Redesigning a minibinder for 6-carboxy-5,6,7,8-tetrahydropterin synthase

The starting design is an 88-residue minibinder that lays two helices, the loop between them and its tail against 6-carboxy-5,6,7,8-tetrahydropterin synthase. All structures and binding effects here are model predictions, not experimental findings.

Target sequence: MPNWTSIAKLNLQYAHRFLNFEGEAQYLHGHTGTLTIEVEGDVDGKTGFVYPCNSIKRIAWDYLKNFDHALIMQEEDSLLPAILKVYEDQGIKDGAPTNTMKGLPIDTALAKAYPECRLVVVKKVATCENLIEVFYDLLKDHLNIKKLTFTSGDNAASASYK

Starting design: GKKKKEREKEKKELFKLIDGNFKNFFENTDPEFPGYMAHFLEKVILKLAKEGGFDDDEKDELRKRMRKHIKEFEDSDSDDRRRRRRFR

The binder's first helix rests on the target's Tyr27, Leu28 and Leu79, and its loop follows the target's Gly30 to Thr32. The second helix crosses a largely nonpolar surface that includes the target's Leu71, Ala82, Ile83 and Val86, while the tail reaches the target's His16 and His29. Each round alters the incumbent, the best design so far.

Problem: The binder's Lys47, in the second helix, touches the target's Lys85 and Val86 and forms a salt bridge with its Asp89. What happens to binding with K47Q?

Solution: Predicted binding increases, and K47Q is kept. Gln47 gives up the salt bridge and lies against the target's Ala82 and Lys85. A neutral side chain may be a better neighbor for that positively charged lysine.

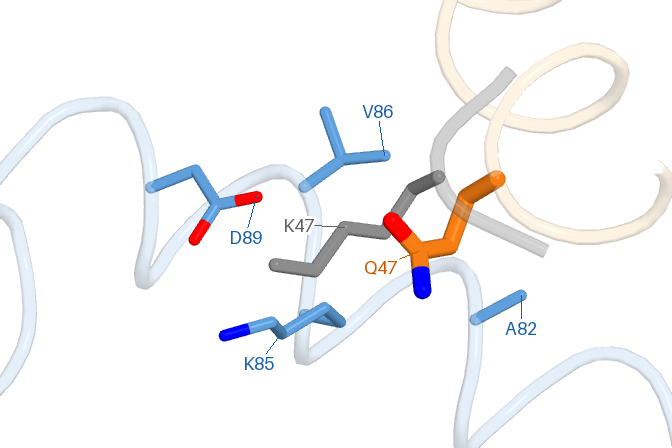
K47Q by the target's Ala82, Lys85, Val86 and Asp89, with the old side chain gray, the new one orange and target residues blue. The close-ups each come from a single predicted structure, whose polar contacts are dashed; the text follows the consensus of the predictions, so the two can differ.

Problem: Next along the helix, Leu48 sits on the target's Ala82. Is the L48F variant a tighter or a looser binder than the incumbent?

Solution: Looser, by prediction, and the model cannot place it reliably. The rigid ring is probably too bulky for this spot.

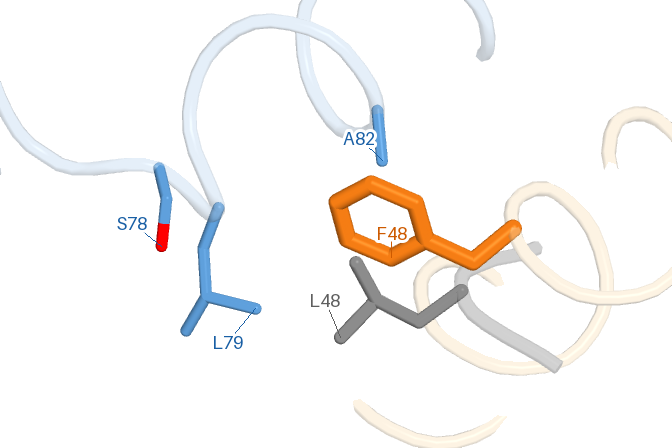
L48F beside the target's Ser78, Leu79 and Ala82.

Problem: Early in the second helix, Pro34 contacts the target's Gln13 and His69; farther on, Leu41 grazes the target's Leu28. Would P34H/L41K bind less well than the incumbent?

Solution: Yes, it is predicted to, and no convincing binding arrangement emerges. Losing a proline that helps start the helix could be responsible, as could placing a charge near a target leucine.

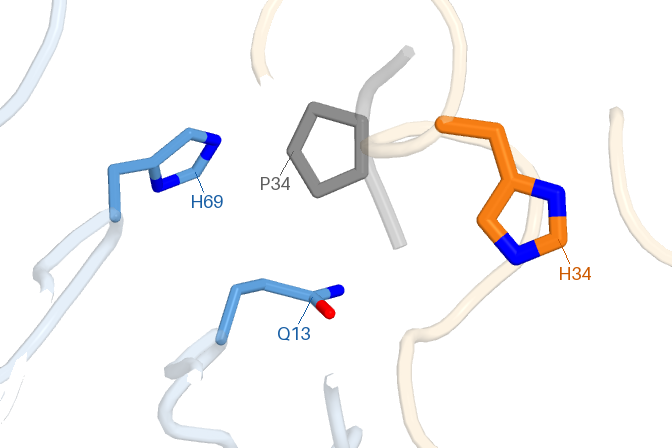
P34H, overlaid on the earlier design's pose, with the target's Gln13 and His69.

Problem: At the head of that helix, Glu32 brushes the target's Gln13 and Thr32, and Phe33 presses on the target's Gln13, Tyr14 and Gly30. What does E32K/F33R do to binding?

Solution: Predicted binding decreases, with the binder's position left uncertain. The pair removes an aromatic contact and adds positive charge, and either could be at fault.

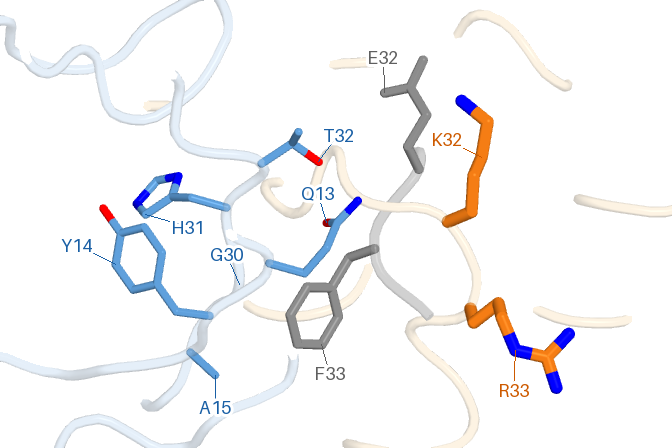
E32K/F33R, overlaid on the earlier design's pose, near the target's Gln13 to Ala15 and Gly30 to Thr32.

Problem: The binder's Leu41 only just reaches the target's Leu28. Does L41W bind more tightly or more loosely?

Solution: Neither; computed affinity roughly matches the incumbent, which stays. Trp41 contacts the target's Leu28 and Leu79, so there seems to be room for it, but the added contact brings no benefit.

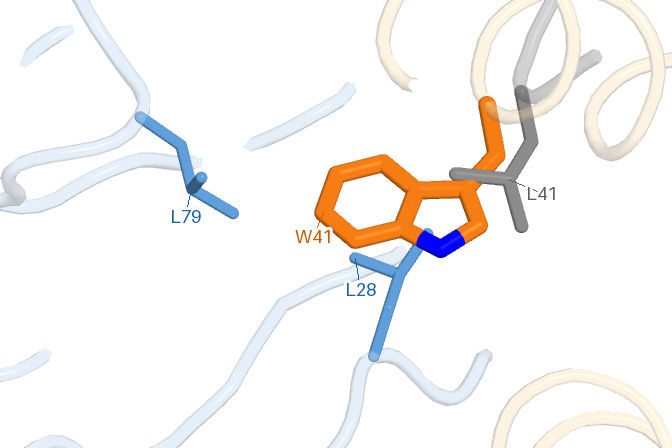
L41W with the target's Leu28 and Leu79.

Problem: In the binder's loop, Asp30 touches the target's His31 and hydrogen-bonds to the backbone of the target's Gly30 and Thr32. Would D30E bind less well?

Solution: No, it is expected to bind about as well, and the incumbent stands. Glu30 keeps only the His31 contact, suggesting that those hydrogen bonds contribute little in this arrangement.

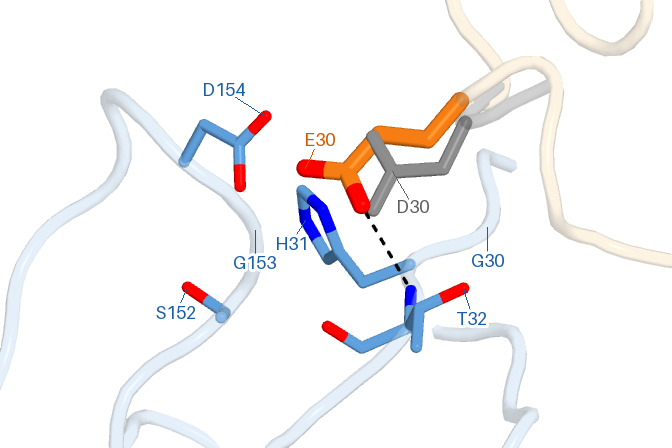
D30E among the target's Gly30 to Thr32 and Ser152 to Asp154.

Problem: Phe25, in the loop, skims the target's Leu28, while Tyr36, in the second helix, leans on the target's His69 and Glu116. What happens with F25P/Y36N?

Solution: Predicted binding increases greatly, and both changes join the incumbent as the binder shifts position. Asn36 retains the Glu116 contact, and Pro25 meets the target's His29. Pro25 and Glu27 both make backbone hydrogen bonds with the target's Gly30, which Phe26 now touches in place of Thr29. The binder's Asp30 reaches the target's Gln13, and Asn24 leaves the target's Tyr27. Proline may stiffen the loop into a shape suited to backbone pairing, but neither change is tested alone.

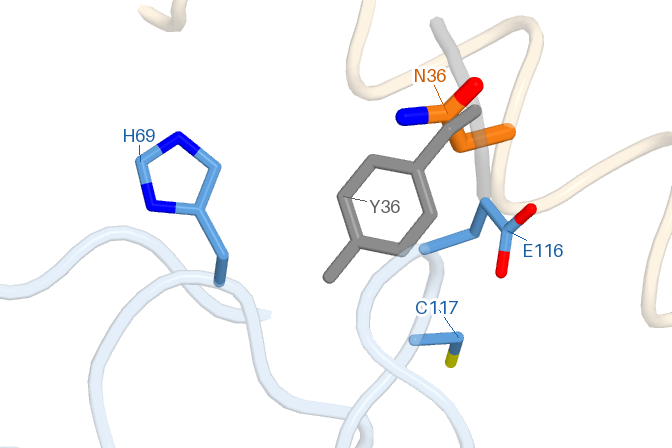
Y36N near the target's His69, Glu116 and Cys117.

Problem: The binder's Asp30 now hydrogen-bonds to the target's Gln13 and His69, and Leu41 rests on the target's Leu28. Is D30E/L41W tighter or looser?

Solution: Looser, the model says. Trp41 adds the target's Ile83, but Glu30 loses its side-chain hydrogen bonds. Glu27 stops pairing with the target's Gly30, and Phe33 and Asn36 lose contacts too. Each change was harmless earlier, so the shifted binder may be less forgiving, or the two may combine badly.

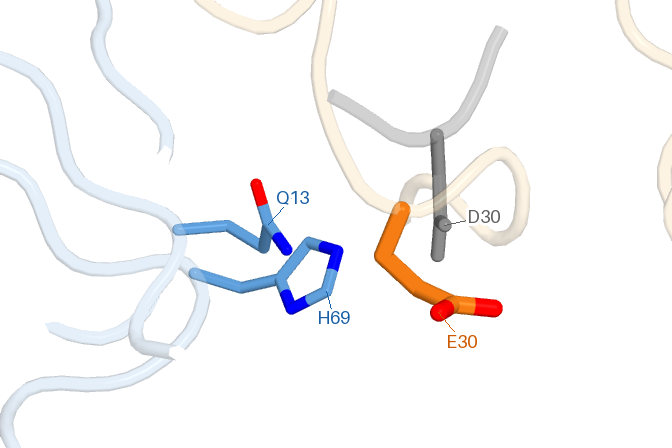
D30E with the target's Gln13 and His69.

Problem: Asn21, in the first helix, lies against the target's Tyr27 and hydrogen-bonds to the backbone of the target's Leu28. Would N21A bind less well?

Solution: Yes, according to the prediction. Ala21 hardly reaches either residue, and its methyl group cannot hydrogen-bond, which probably removes an anchor just before the loop.

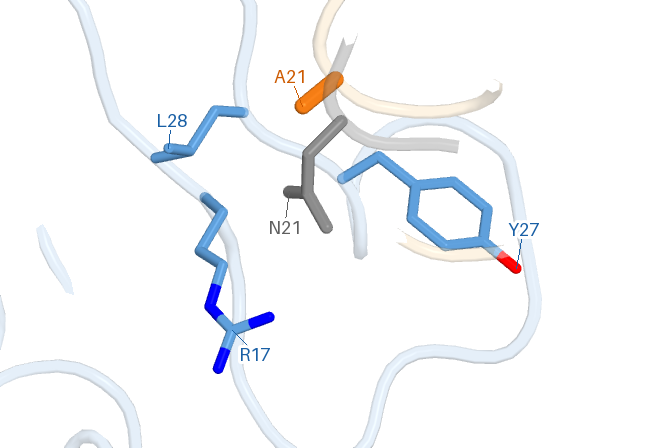
N21A beside the target's Arg17, Tyr27 and Leu28.

Problem: The loop's Lys23 makes no lasting contact with the target. What does K23D do to binding?

Solution: Predicted binding falls sharply. Asp23 makes no lasting contact either, so contacts do not explain the drop. Repulsion from the target's nearby Glu24 is one possibility.

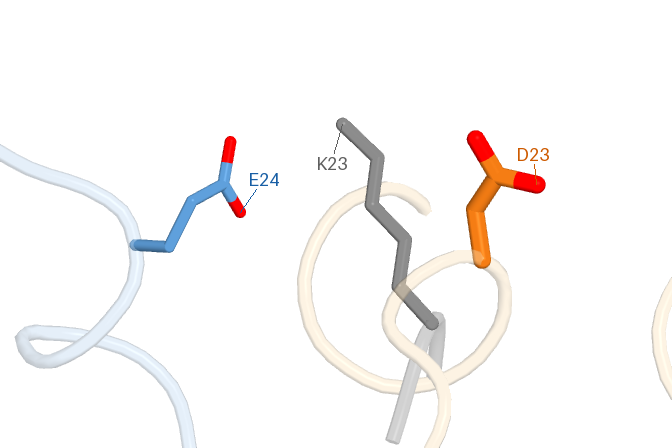
K23D and the target's Glu24.

Problem: Gly20, in the first helix, barely meets the target's Tyr27. Is G20I tighter or looser?

Solution: Much looser, as modelled. Ile20 settles on that tyrosine, but Asn21 loses its contact with it, and the loop loses hydrogen bonds to the target's Gly30 and His69. The branched side chain likely crowds a close approach.

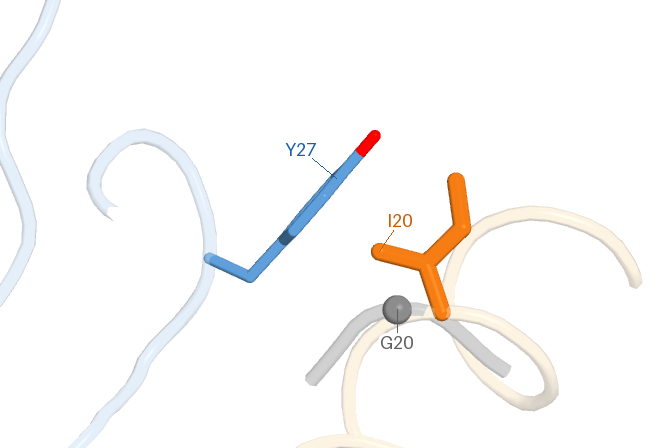
G20I against the target's Tyr27.

Problem: With Gly20 still grazing the target's Tyr27 and Lys23 still free, would G20I/K23D bind less well than the incumbent?

Solution: Yes, though the predicted loss is smaller than for either alone. Ile20 again displaces Asn21 from the tyrosine, and Asp23 has no steady partner. Met37 gains contact with the target's Leu28, but why the penalties fail to add up is unclear.

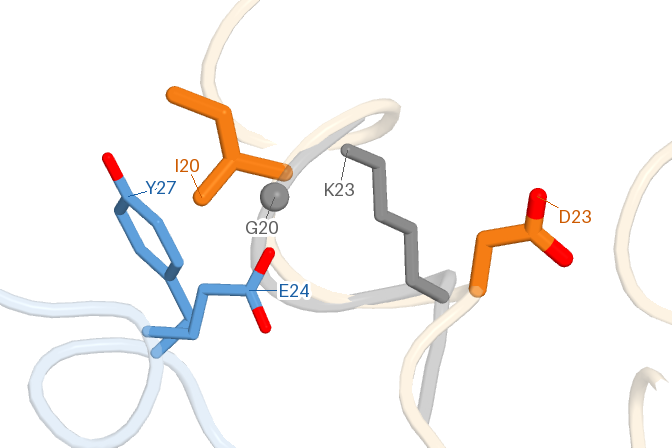
G20I/K23D with the target's Glu24 and Tyr27.

Problem: Leu17, in the first helix, lightly touches the target's Arg17 and Leu79, and the loop's Glu27 pairs backbone to backbone with the target's Gly30 and Thr32. What happens with L17M/E27D?

Solution: Predicted binding stays put, as does the incumbent. Met17 offers the target's Leu79 another nonpolar side chain, and Asp27 keeps both pairings, as one might expect of bonds made by the backbone.

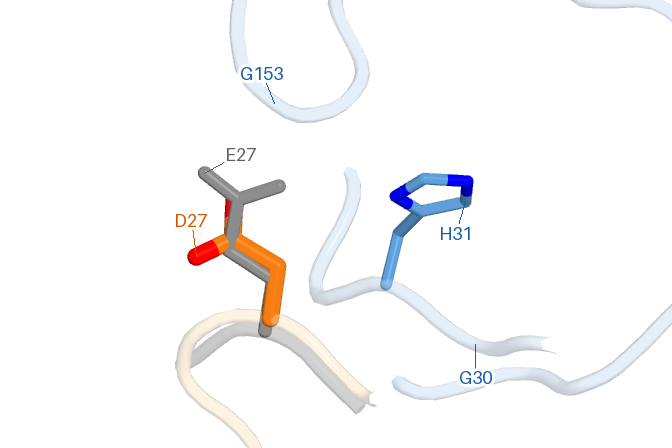
E27D near the target's Gly30, His31 and Gly153.

Problem: Leu48 still lies on the target's Ala82. Is L48I tighter or looser?

Solution: Neither; expected affinity is about the same, so leucine stays. Ile48 keeps the contact. Given the phenylalanine result, this spot seems to prefer a medium aliphatic side chain.

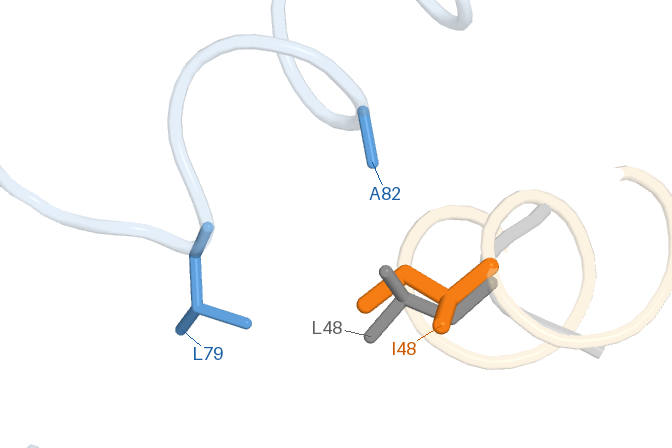
L48I beside the target's Leu79 and Ala82.

Problem: The binder's Leu17 sits just within reach of the target's Arg17 and Leu79. Would L17R bind less well?

Solution: Yes, far less well by prediction, and the model finds no dependable placement. A positive charge probably suits neither the target's arginine nor its leucine, whereas uncharged methionine was tolerated.

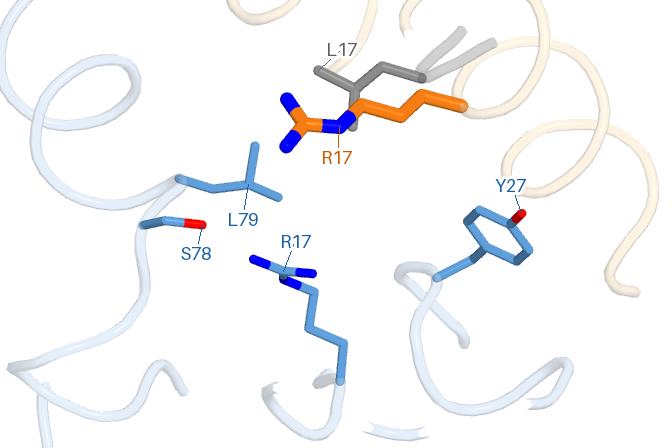
L17R among the target's Arg17, Tyr27, Ser78 and Leu79.

Problem: The loop's Asn24 makes only glancing contact with the target's Leu28. What does N24G do to binding?

Solution: Predicted binding increases, and N24G is carried forward. Gly24 only skims the target's Leu28 and His29, while Met37 gains contact with the target's Ala15. Glycine's flexibility may let the loop turn more comfortably ahead of Pro25.

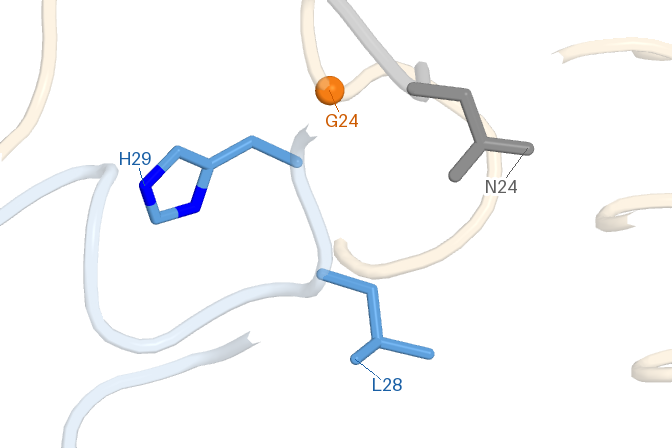
N24G next to the target's Leu28 and His29.

Problem: The binder's Asp30 hydrogen-bonds to the target's Gln13 and His69, while Arg86, in the tail, has no regular partner. Is D30E/R86N tighter or looser?

Solution: Much looser in the model. Glu30 preserves the contacts and Asn86 makes no steady ones, so the contacts offer no explanation, and neither change can be singled out.

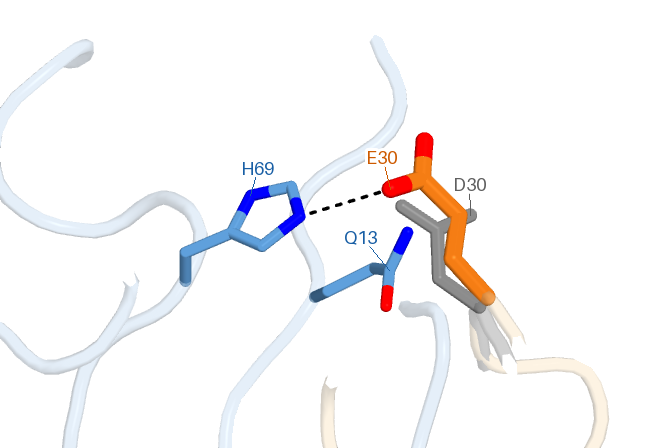
D30E alongside the target's Gln13 and His69.

Problem: The loop's Asn28 hydrogen-bonds through its backbone to the target's Thr32. Would N28Y bind less well?

Solution: Yes, that is the prediction. Tyr28 touches the target's Gln13, Tyr14, Gly30 and His31 and hydrogen-bonds to the backbone of that Tyr14. But Phe26 leaves the target's Ala15 and Gly30, and Glu27 loses a hydrogen bond to the target's His31. The ring seems to win contacts at its neighbors' expense.

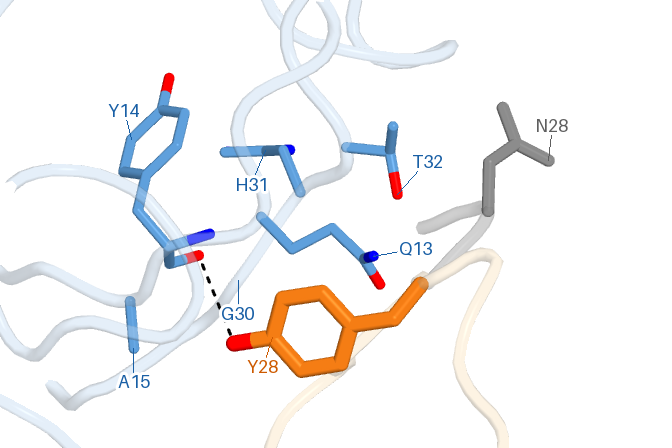
N28Y among the target's Gln13 to Ala15 and Gly30 to Thr32.

The best design overall carries N24G/F25P/Y36N/K47Q. It is predicted to bind far better than the start, with a confidently modelled interface.

Final design: GKKKKEREKEKKELFKLIDGNFKGPFENTDPEFPGNMAHFLEKVILQLAKEGGFDDDEKDELRKRMRKHIKEFEDSDSDDRRRRRRFR

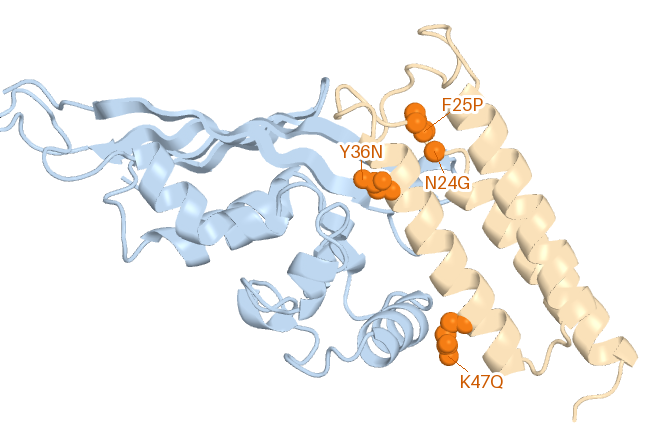
The final complex, with the target pale blue, the binder pale orange and side chains that differ from the start as orange spheres.

The predictions favor a binder whose loop pairs its backbone with the target's Gly30 and Thr32, with Gly24 and Pro25 leading in, Phe26 on the target's Ala15 and Asp30 bonded to the target's Gln13 and His69. In the first helix, they favor an uncharged, nonpolar residue at 17, glycine at 20 and the hydrogen-bonding Asn21. The second helix supplies nonpolar contact through Phe33, Met37, Phe40, Leu41, Val44 and a medium aliphatic residue at 48, with neutral Asn36 and Gln47 alongside. The tail's Phe87 and Arg88 also grip the target, the latter through a salt bridge to its Glu129, though neither is varied here.

The predictions argue against extra bulk at binder positions 20, 28 and 48, arginine at 17 and aspartate at 23. Glutamate at 30 also deserves caution once the loop has shifted, although there it is only tried in pairs. Extra contacts offer no predicted gain when they disturb the loop's fit.